# Side-chain changes in a minibinder against the protease Prp

Target, the bacterial ribosomal-processing cysteine protease Prp: MIKAEFYESDGFKKGFRVKGHAEYADKGHDIVCAAVSTAVSMAANIITDGFGIDAEVSAVDDEIDLNVKAPDEHSEAVLNILVAQLGMILEEFPDTIKITISEV

Starting minibinder, 84 residues: MSRLRELAESLDYTLGITPAAIAIYNAEQFYPGFEELDISEELRESFEELIEEAKEADSDEELEEIAEQMMDVILDIAREIRRR

Backbone model:
């Protein structure tokens, strides 16, 4: 199961932690991991390269972390798109992703 | 039916589900999030043309090139918005 944890502060999403693997025994398993990894990487690139927003990004082992230093309307929009996109993947491939949103 | 499953079914079975197909799917999901913003007609037309080209692509190499161009357009849209 992939765990996607999004953080909010003062009503703005400021970052995420995505970690884990979908099960290897299921054929749809590899496509879910690839779709999630690609979506996360695209969101990070749009925030940092596209919008030029300062964010801390790390990818260690099976975990990708992103934290926006000063969240704004554009980083919020990108993070909301990412949440929605992960939701669409989960709808097609049930029980593959756990999405949580936490106040920090 | 998800867009990801539809894309996989619309591609030739010999192509299968590839990194390029996944990249195209993801780029298409990010584009509507920007569509309601005031972007240049040139960038909008460029992205929409790439969507049509992906439907006609005959090879993995073509799909990879289209996926890269789609991502470049998405980044340029973000750059245009940030210049405002």
């Amino acid at each position: 199961m992939i765990k996607a944890e999004f953080y909010e502060s003062d009503g703005f999403k400021k970052g995420f932690r995505v970690k884990g693997h979908a099960e290897y025994a299921d054929k749809g398993h590899d496509i879910v991991c690839a779709a999630v990894s690609t979506a996360v990487s695209m969101a990070a690139n749009i925030i940092t390269d596209g919008f030029g927003i300062d964010a801390e990004v790390s990818a260690v082992d099976d975990e990708i972390d992103l934290n926006v230093k000063a969240p704004d309307e554009h980083s919020e929009a990108v993070l909301n798109i990412l949440v929605a996109q992960l939701g669409m993947i989960l709808e097609e491939f049930p029980d593959t992703i756990k999405i949580t949103i936490s106040e920090v | 039916m998800s867009r990801l499953r539809e894309l996989a079914e619309s591609l030739d079975y010999t192509l299968g589900i590839t990194p390029a197909a996944i990249a195209i799917y993801n780029a298409e999901q990010f584009y509507p999030g920007f569509e309601e913003l005031d972007i240049s007609e040139e960038l909008r037309e460029s992205f929409e043309e790439l969507i049509e080209e992906a439907k006609e692509a005959d090879s993995d190499e073509e799909l990879e090139e289209i996926a890269e161009q789609m991502m470049d357009v998405i980044l340029d849209i973000a750059r245009e918005i940030r210049r405002r």

The site was a largely helical surface of Prp, with a hydrophobic stretch through Met42, Ile46 and Phe51 and acidic residues, Asp49 and Glu92, at its margins. Binder helix 2 lay across it, placing Phe30 among nonpolar side chains and hydrogen-bonding Asn26 to target Gln85. Binder helix 4 covered the region around target Ile46 and Phe51.

All structures and binding effects described here were predicted by computation, and none was measured. Each mutant was built on and compared with the baseline, the best design up to that point. Changes always refer to binder residues.

## Ile74→Leu + Arg82→Lys

In helix 4, Ile74 rested against target Ile46 and Arg82 against target Phe51. Predicted binding held about level with these changes, and the starting design remained the baseline. Leu74 only grazed target Ile46, Lys82 kept the contact with target Phe51, and binder Phe30 reached target Ala39. Both swaps preserved side-chain character, which probably limited their effect.

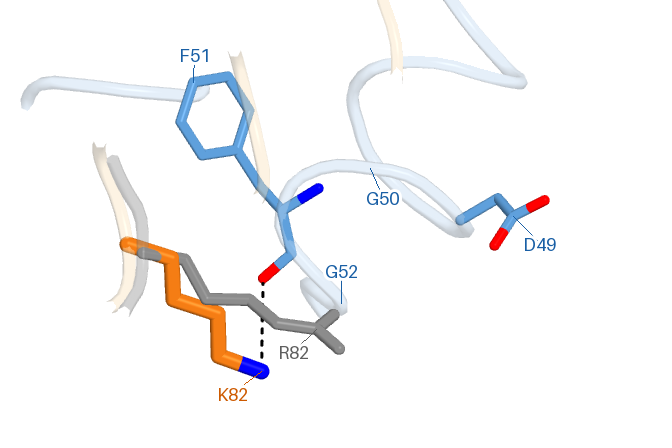
Arg82→Lys beside target Asp49, Gly50 and Phe51, with the old side chain in gray, the new one in orange and target residues in blue. Here and below, any dashes link polar atoms that lie close in one sampled model; the description keeps to bonds found in a majority of the models.

## Ala27→Pro + Ile74→Leu

Ala27 in helix 2 lightly touched target Met42, while Ile74 lay on target Ile46. The pair was a large predicted loss for binding and was dropped. No reliable bound arrangement emerged. Proline lacks the backbone NH needed for helical hydrogen bonding, so it may have distorted the helix carrying binder Asn26 and Phe30.

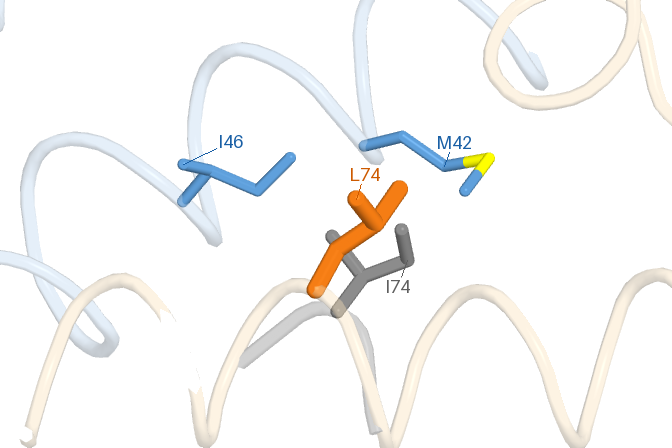
Ile74→Leu near target Met42 and Ile46.

## Ala23→Met + Met71→Lys

Ala23 in helix 2 skimmed target Thr38 and Met42, and Met71 in helix 4 contacted target Met42 and Ile46. These changes were expected to leave affinity roughly intact, and the baseline stood. Met23 remained marginal, Lys71 had no lasting contact, and binder Leu75 picked up target Asn45. The packing of Met71 therefore seemed dispensable.

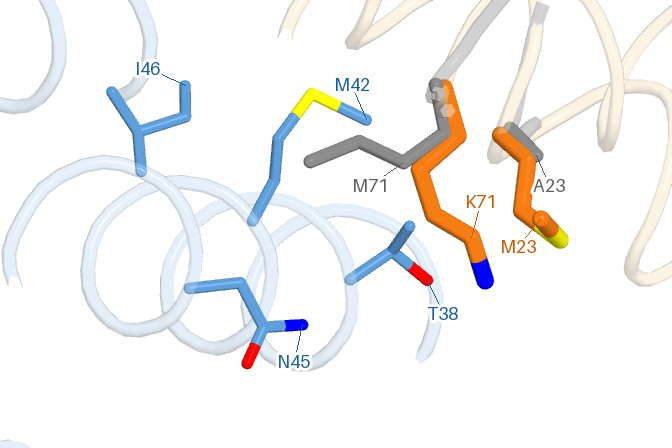
Met71→Lys and Ala23→Met with target Thr38, Met42, Asn45 and Ile46.

## Arg5→Met + Ile74→Leu

Arg5 in helix 1 formed a salt bridge with target Glu92, and Ile74 sat against target Ile46. Incorporating both changes was predicted to boost affinity, and this mutant became the baseline.

Met5 made no consistent contact, while Leu74 packed against target Ile46. Binder Phe30 gained target Ala39 and lost target Met42. These contacts did not readily explain a gain. Leucine suits helices better than isoleucine, but it had brought no benefit alongside Lys82, so neither change could be credited alone.

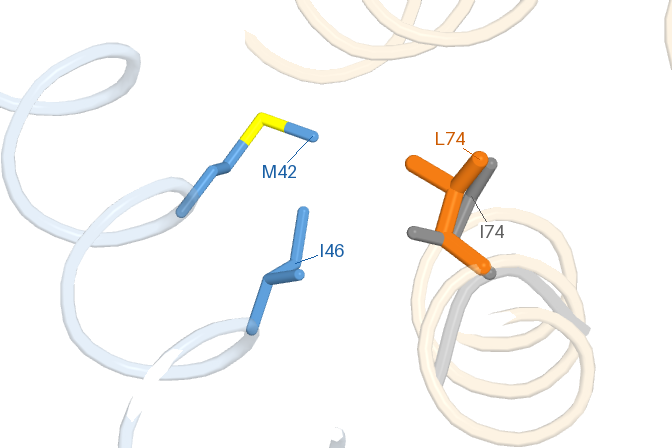
Ile74→Leu alongside target Met42 and Ile46.

## Met5→Gln + Leu75→Ile

Met5 had no regular partner, and Leu75 in helix 4 lay against target Ile46 and Asp49. With these changes introduced, the modelled complex was weaker, and neither was kept. Gln5 brushed target Glu92 and Ile75 added target Asn45 and Gly50, but binder Phe30 lost target Ala39 and Leu82. The β-branched isoleucine may have gained peripheral contacts at the expense of central packing.

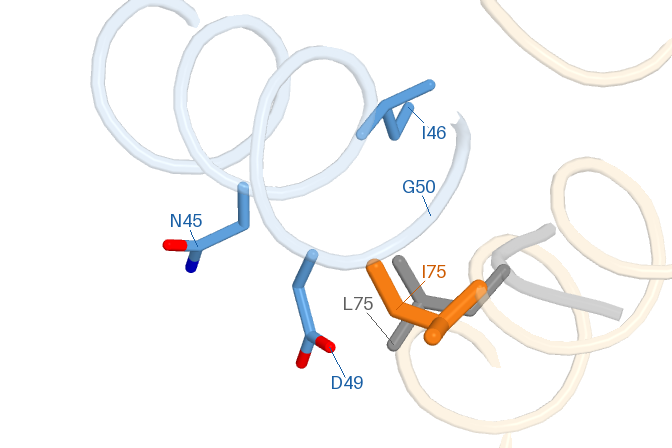
Leu75→Ile among target Asn45, Ile46, Asp49 and Gly50.

## Ser2→Thr + Arg3→Ala

Ser2 in the N-terminal loop just reached target Glu92, and Arg3 in helix 1 had no stable contact. Computed binding worsened, leaving the baseline in place. Thr2 packed against target Glu92 and hydrogen-bonded to it, with Ala3 in faint contact. Binder Asn26 and Phe30 gained target Met42, though Phe30 lost target Leu82. Removing a positive charge near the glutamate may have outweighed the additions.

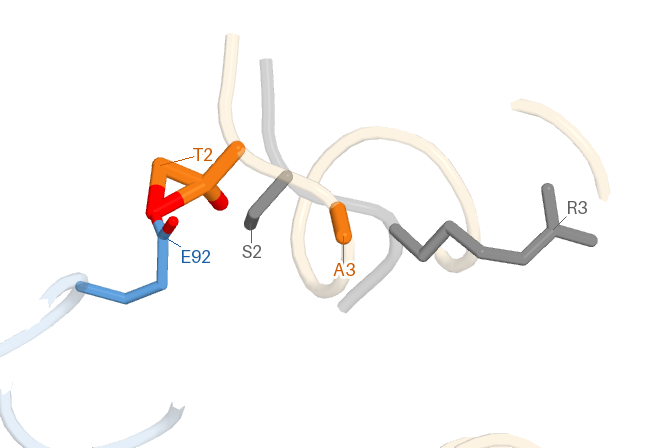
Ser2→Thr and Arg3→Ala next to target Glu92.

## Ser2→Thr + Phe34→Leu

Ser2 grazed target Glu92, while Phe34 in helix 2 contacted target Ile46 and Phe51. This pair was a predicted gain for binding and joined Met5 and Leu74 in the new baseline.

Thr2 rested on target Glu92, and Leu34 lay against target Ile46 and Ile81. Binder Asn26, Ala27 and Phe30 all gained packing with target Met42. The smaller leucine perhaps let helix 2 settle closer, although some of that packing had also appeared in the previous Thr2 mutant.

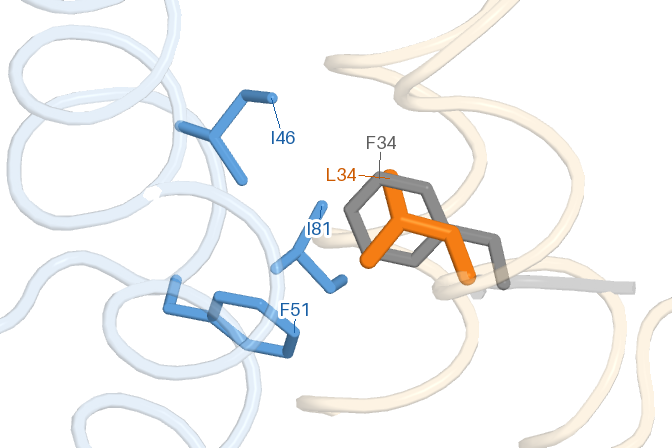
Phe34→Leu with target Ile46, Phe51 and Ile81.

## Leu37→Tyr + Ala78→Pro

Leu37 in helix 2 barely reached target Ala77, and Ala78 in helix 4 sat on target Gly50 and Phe51. The changes were expected to lower affinity and were set aside. Tyr37 met target Phe51 and hydrogen-bonded to target His74, and Pro78 kept the alanine's partners. However, binder Leu34 and Leu74 both lost target Ile46. A proline-induced bend or the bulkier tyrosine could have loosened that packing.

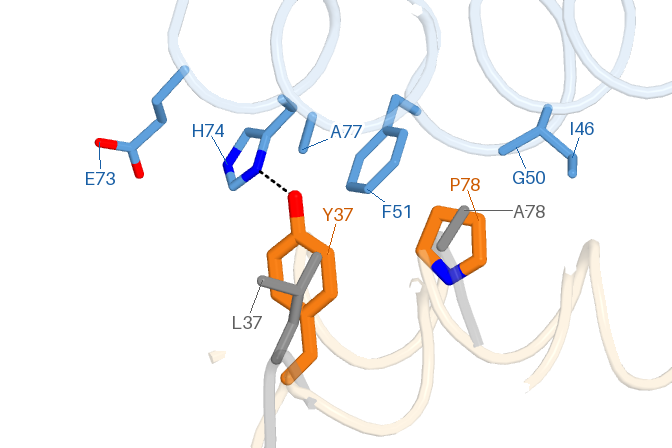
Ala78→Pro and Leu37→Tyr near target Ile46, Gly50, Phe51, His74 and Ala77.

## Asn26→Trp + Ala27→Glu

Asn26 hydrogen-bonded to the target's Gln85 and Ala35 backbone and contacted its Thr38, Ala39 and Met42. Ala27 also lay on target Met42. With both replaced, the predicted complex was far weaker, and the mutant was discarded.

The binder shifted. Trp26 occupied much of the hydrophobic patch used by binder Phe30 in the baseline, Glu27 found no steady partner, and binder Leu4 left target Ile31 and Phe93. The backbone hydrogen bond was gone. Added bulk and a charge facing methionine probably did not fit the original seating.

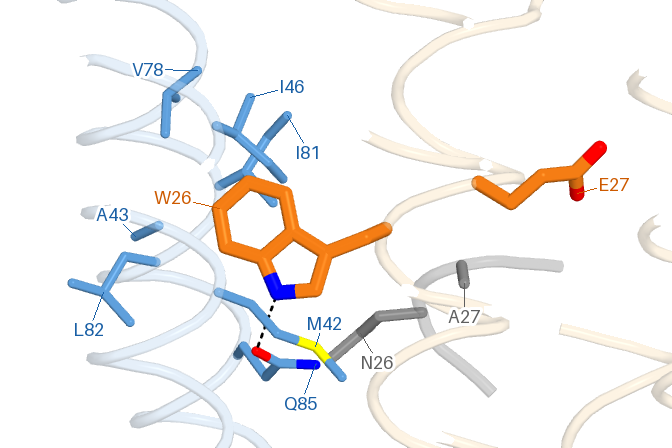
Asn26→Trp and Ala27→Glu with target Met42, Ile46, Ile81, Leu82 and Gln85, the old binder overlaid on the new pose.

## Thr2→Arg + Ala78→Ile

Thr2 contacted target Glu92, and Ala78 lay against target Gly50 and Phe51. Incorporating these changes was predicted to reduce affinity sharply, so the baseline stayed. The binder could not be placed with confidence. A residue facing glycine comes close to the target backbone, and there was plausibly no room for isoleucine.

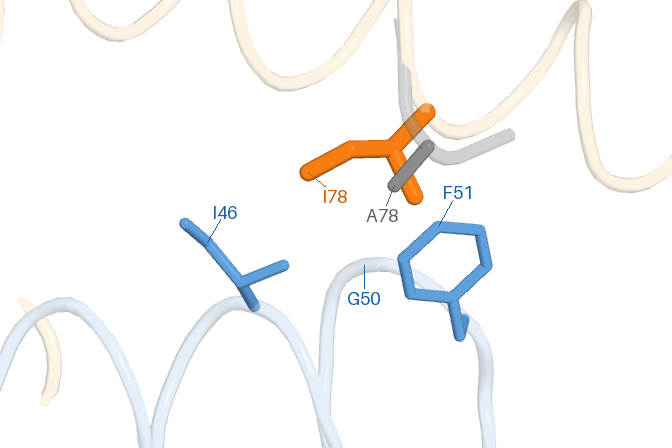
Ala78→Ile by target Ile46, Gly50 and Phe51.

## Ala78→His + Ile81→Val

Ala78 faced target Gly50 and Phe51, and binder Ile81, a turn further along helix 4, touched target Phe51 and His74. Predicted binding worsened greatly, and the pair was dropped. There was no dependable pose to inspect. The histidine ring may have crowded the target backbone, while the shorter valine may have offered less packing.

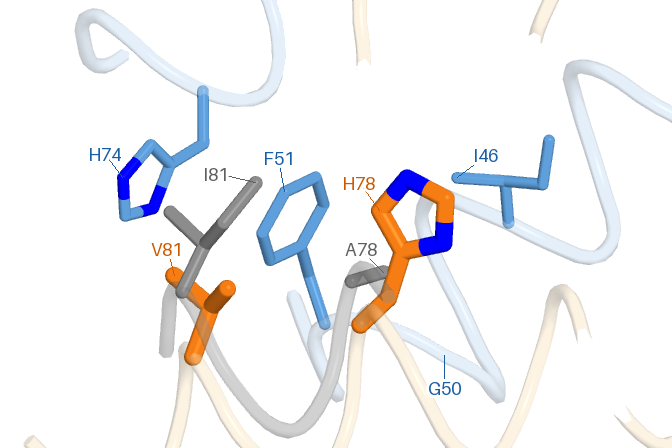
Ala78→His and Ile81→Val with target Ile46, Gly50, Phe51 and His74.

## Leu34→Met + Ala78→Arg

Leu34 contacted target Ile46 and Ile81, and Ala78 met target Gly50 and Phe51. The combination was a severe computed loss for binding and was not retained. Again the complex had no trustworthy geometry. Methionine is a mild substitute for leucine, so suspicion fell on the long, charged arginine, in line with the other enlargements of Ala78.

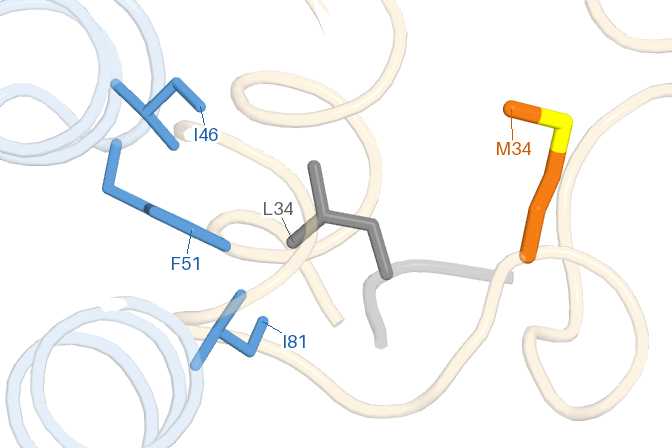
Leu34→Met near target Ile46, Phe51 and Ile81, the mutant overlaid on the earlier design's pose.

## Leu4→Phe + Arg79→Lys

Leu4 in helix 1 packed against target Ile31 and Phe93. Arg79 in helix 4 formed a salt bridge with target Asp49 and touched target Gly50. The changes were expected to lower affinity, and the baseline stood. Phe4 kept both partners, but Lys79 retained only target Gly50. The lost salt bridge was a plausible cause, since lysine keeps the charge without arginine's reach or hydrogen-bonding geometry.

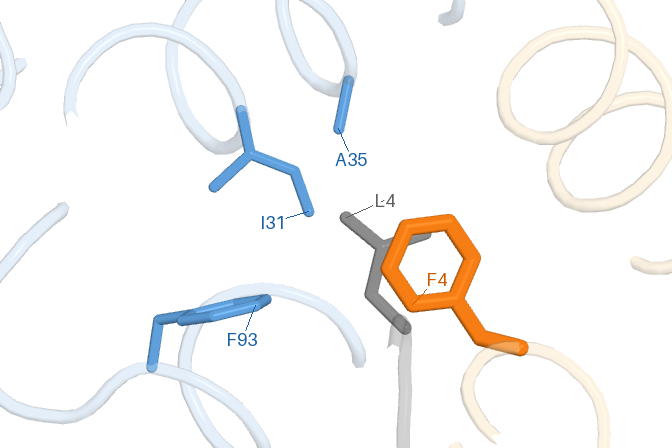
Leu4→Phe with target Ile31, Ala35 and Phe93.

## Arg3→Lys + Met71→Leu

In this baseline Arg3 brushed target Glu92, and Met71 lay on target Met42. Incorporating the pair was not predicted to alter affinity appreciably, and it was not adopted. Lys3 packed against target Glu92, which also gained a hydrogen bond from the binder's Leu4 backbone. Leu71 only skimmed target Met42 and Asn45. Small gains and losses may have cancelled.

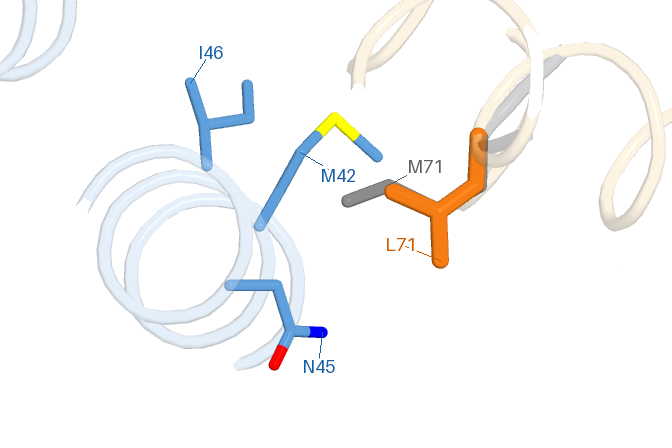
Met71→Leu beside target Met42, Asn45 and Ile46.

## Leu4→Tyr + Ile81→Asp

Leu4 rested on target Ile31 and Phe93, and binder Ile81 on target Phe51 and His74. With these changes, the modelled complex was much weaker, and neither was kept. Tyr4 moved to target Ile89 and Glu92. Asp81 stayed on target Phe51 and hydrogen-bonded to target His74, but binder Leu34 lost target Ile46 and Ile81. Polar groups at two hydrophobic contacts probably disturbed the fit.

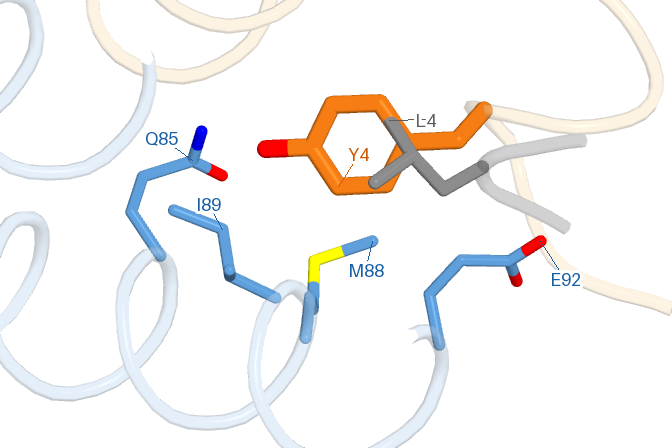
Leu4→Tyr with target Gln85, Met88, Ile89 and Glu92, the old binder overlaid on the new pose.

## Met5→Gly + Ala27→Val

Met5 had no persistent target contact, while Ala27 sat against target Met42. Computed binding worsened markedly, and the mutant was discarded. Gly5 likewise had no partner, Val27 still met target Met42, and binder Leu74 lost target Ile46. So modest a difference in contacts hardly explained the drop. Glycine may have destabilized helix 1, and branched valine may have strained a tight spot.

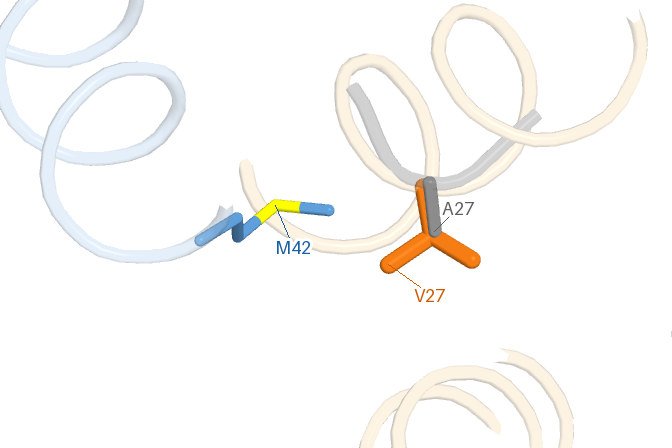
Ala27→Val next to target Met42.

## Leu4→Ala + Leu37→Val

Leu4 contacted target Ile31 and Phe93, and Leu37 lightly touched target Ala77. Shortening both was a large predicted loss for binding, so the baseline remained. Neither new residue held a contact. Binder Ile22 traded target Ala34 for Ile31, and binder Phe30 lost target Ala39 and Leu82. The leucines may have helped hold helix 2 in position.

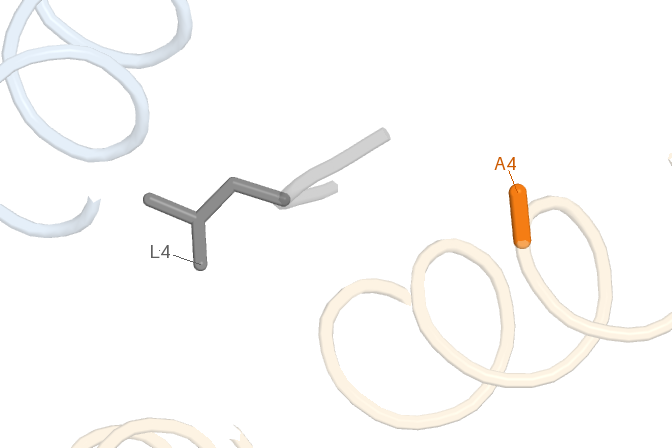
Leu4→Ala with the old binder overlaid on the new pose and no target residue near enough to draw.

## Leu4→Lys + Gln29→Ala

Leu4 lay on target Ile31 and Phe93, and Gln29 in helix 2 on target Gln85 and Met88. These changes were expected to lower affinity and were left out. Lys4 turned to target Glu91, Ala29 kept only target Gln85, and binder Phe30 lost target Ala39 and Gln85. An acidic neighbour for the lysine apparently did not repay the lost packing.

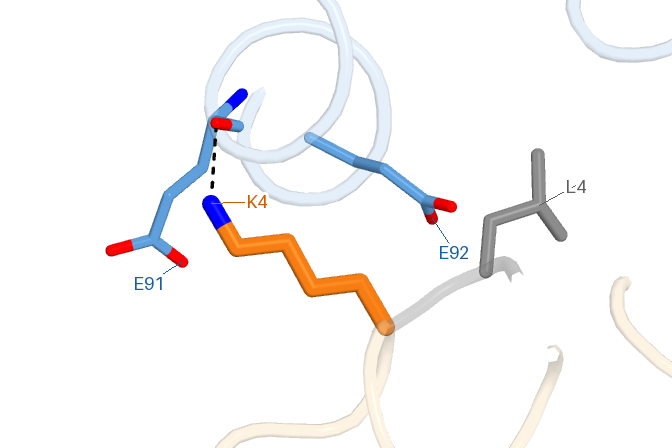
Leu4→Lys near target Glu91 and Glu92, the old binder overlaid on the new pose.

## Leu34→Glu + Arg82→Phe

Leu34 touched target Ile46 and Ile81, while Arg82 lay against target Phe51 and hydrogen-bonded to its backbone. Incorporating both changes was predicted to reduce affinity greatly, and they were dropped. Glu34 had no stable contact, and Phe82 kept the packing without the hydrogen bond. Distant binder Leu4 lost target Ile31 and Phe93. The cost of burying a carboxylate between isoleucines may have unsettled the whole interface.

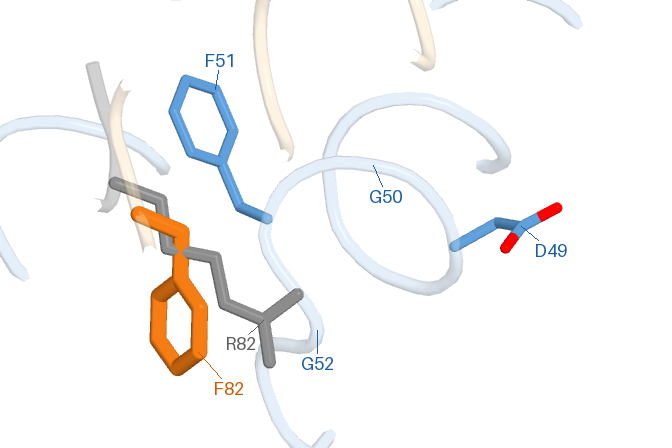
Arg82→Phe beside target Asp49, Gly50, Phe51 and Gly52.

## Ser2→Thr + Arg5→Met + Phe34→Leu + Ile74→Leu

The best design carried these four changes. It was predicted to bind far better than the starting minibinder, and its interface was modelled with confidence.

Final sequence: MTRLMELAESLDYTLGITPAAIAIYNAEQFYPGLEELDISEELRESFEELIEEAKEADSDEELEEIAEQMMDVLLDIAREIRRR

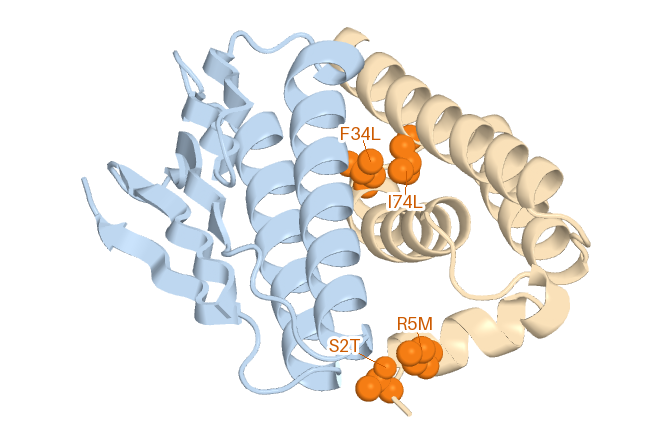
The final complex, with Prp in pale blue, the binder in pale orange and side chains that differ from the start as orange spheres.

## What Prp wants from a binder

Because changes came in pairs, the preferences at single positions remained inferences. The predictions favored a closely seated helix 2. Its Phe30, never varied, filled the hydrophobic centre around target Met42, Ile46, Ile81 and Leu82. Around it, the preferred binder residues were a compact hydrogen-bonding Asn26, a small Ala27, a Gln29 long enough to reach target Met88 and a nonpolar Leu34.

On binder helix 4, the predictions favored leucines at 74 and 75 over target Ile46, alanine at 78 against target Gly50, and hydrophobic Ile81 on target Phe51. Arginines at 79 and 82 supplied the salt bridge to target Asp49 and the hydrogen bond to the target Phe51 backbone. At the other end, binder Leu4 suited target Ile31 and Phe93, with binder Thr2 beside target Glu92. Binder positions 23 and 71 appeared tolerant, and the salt bridge from position 5 was not needed.

The predictions disfavored larger residues at binder positions 27 and 78, proline or glycine within helices, charges on hydrophobic contacts, and every replacement tried for Leu4. New contacts at the rim generally failed to improve predicted binding when central packing was lost.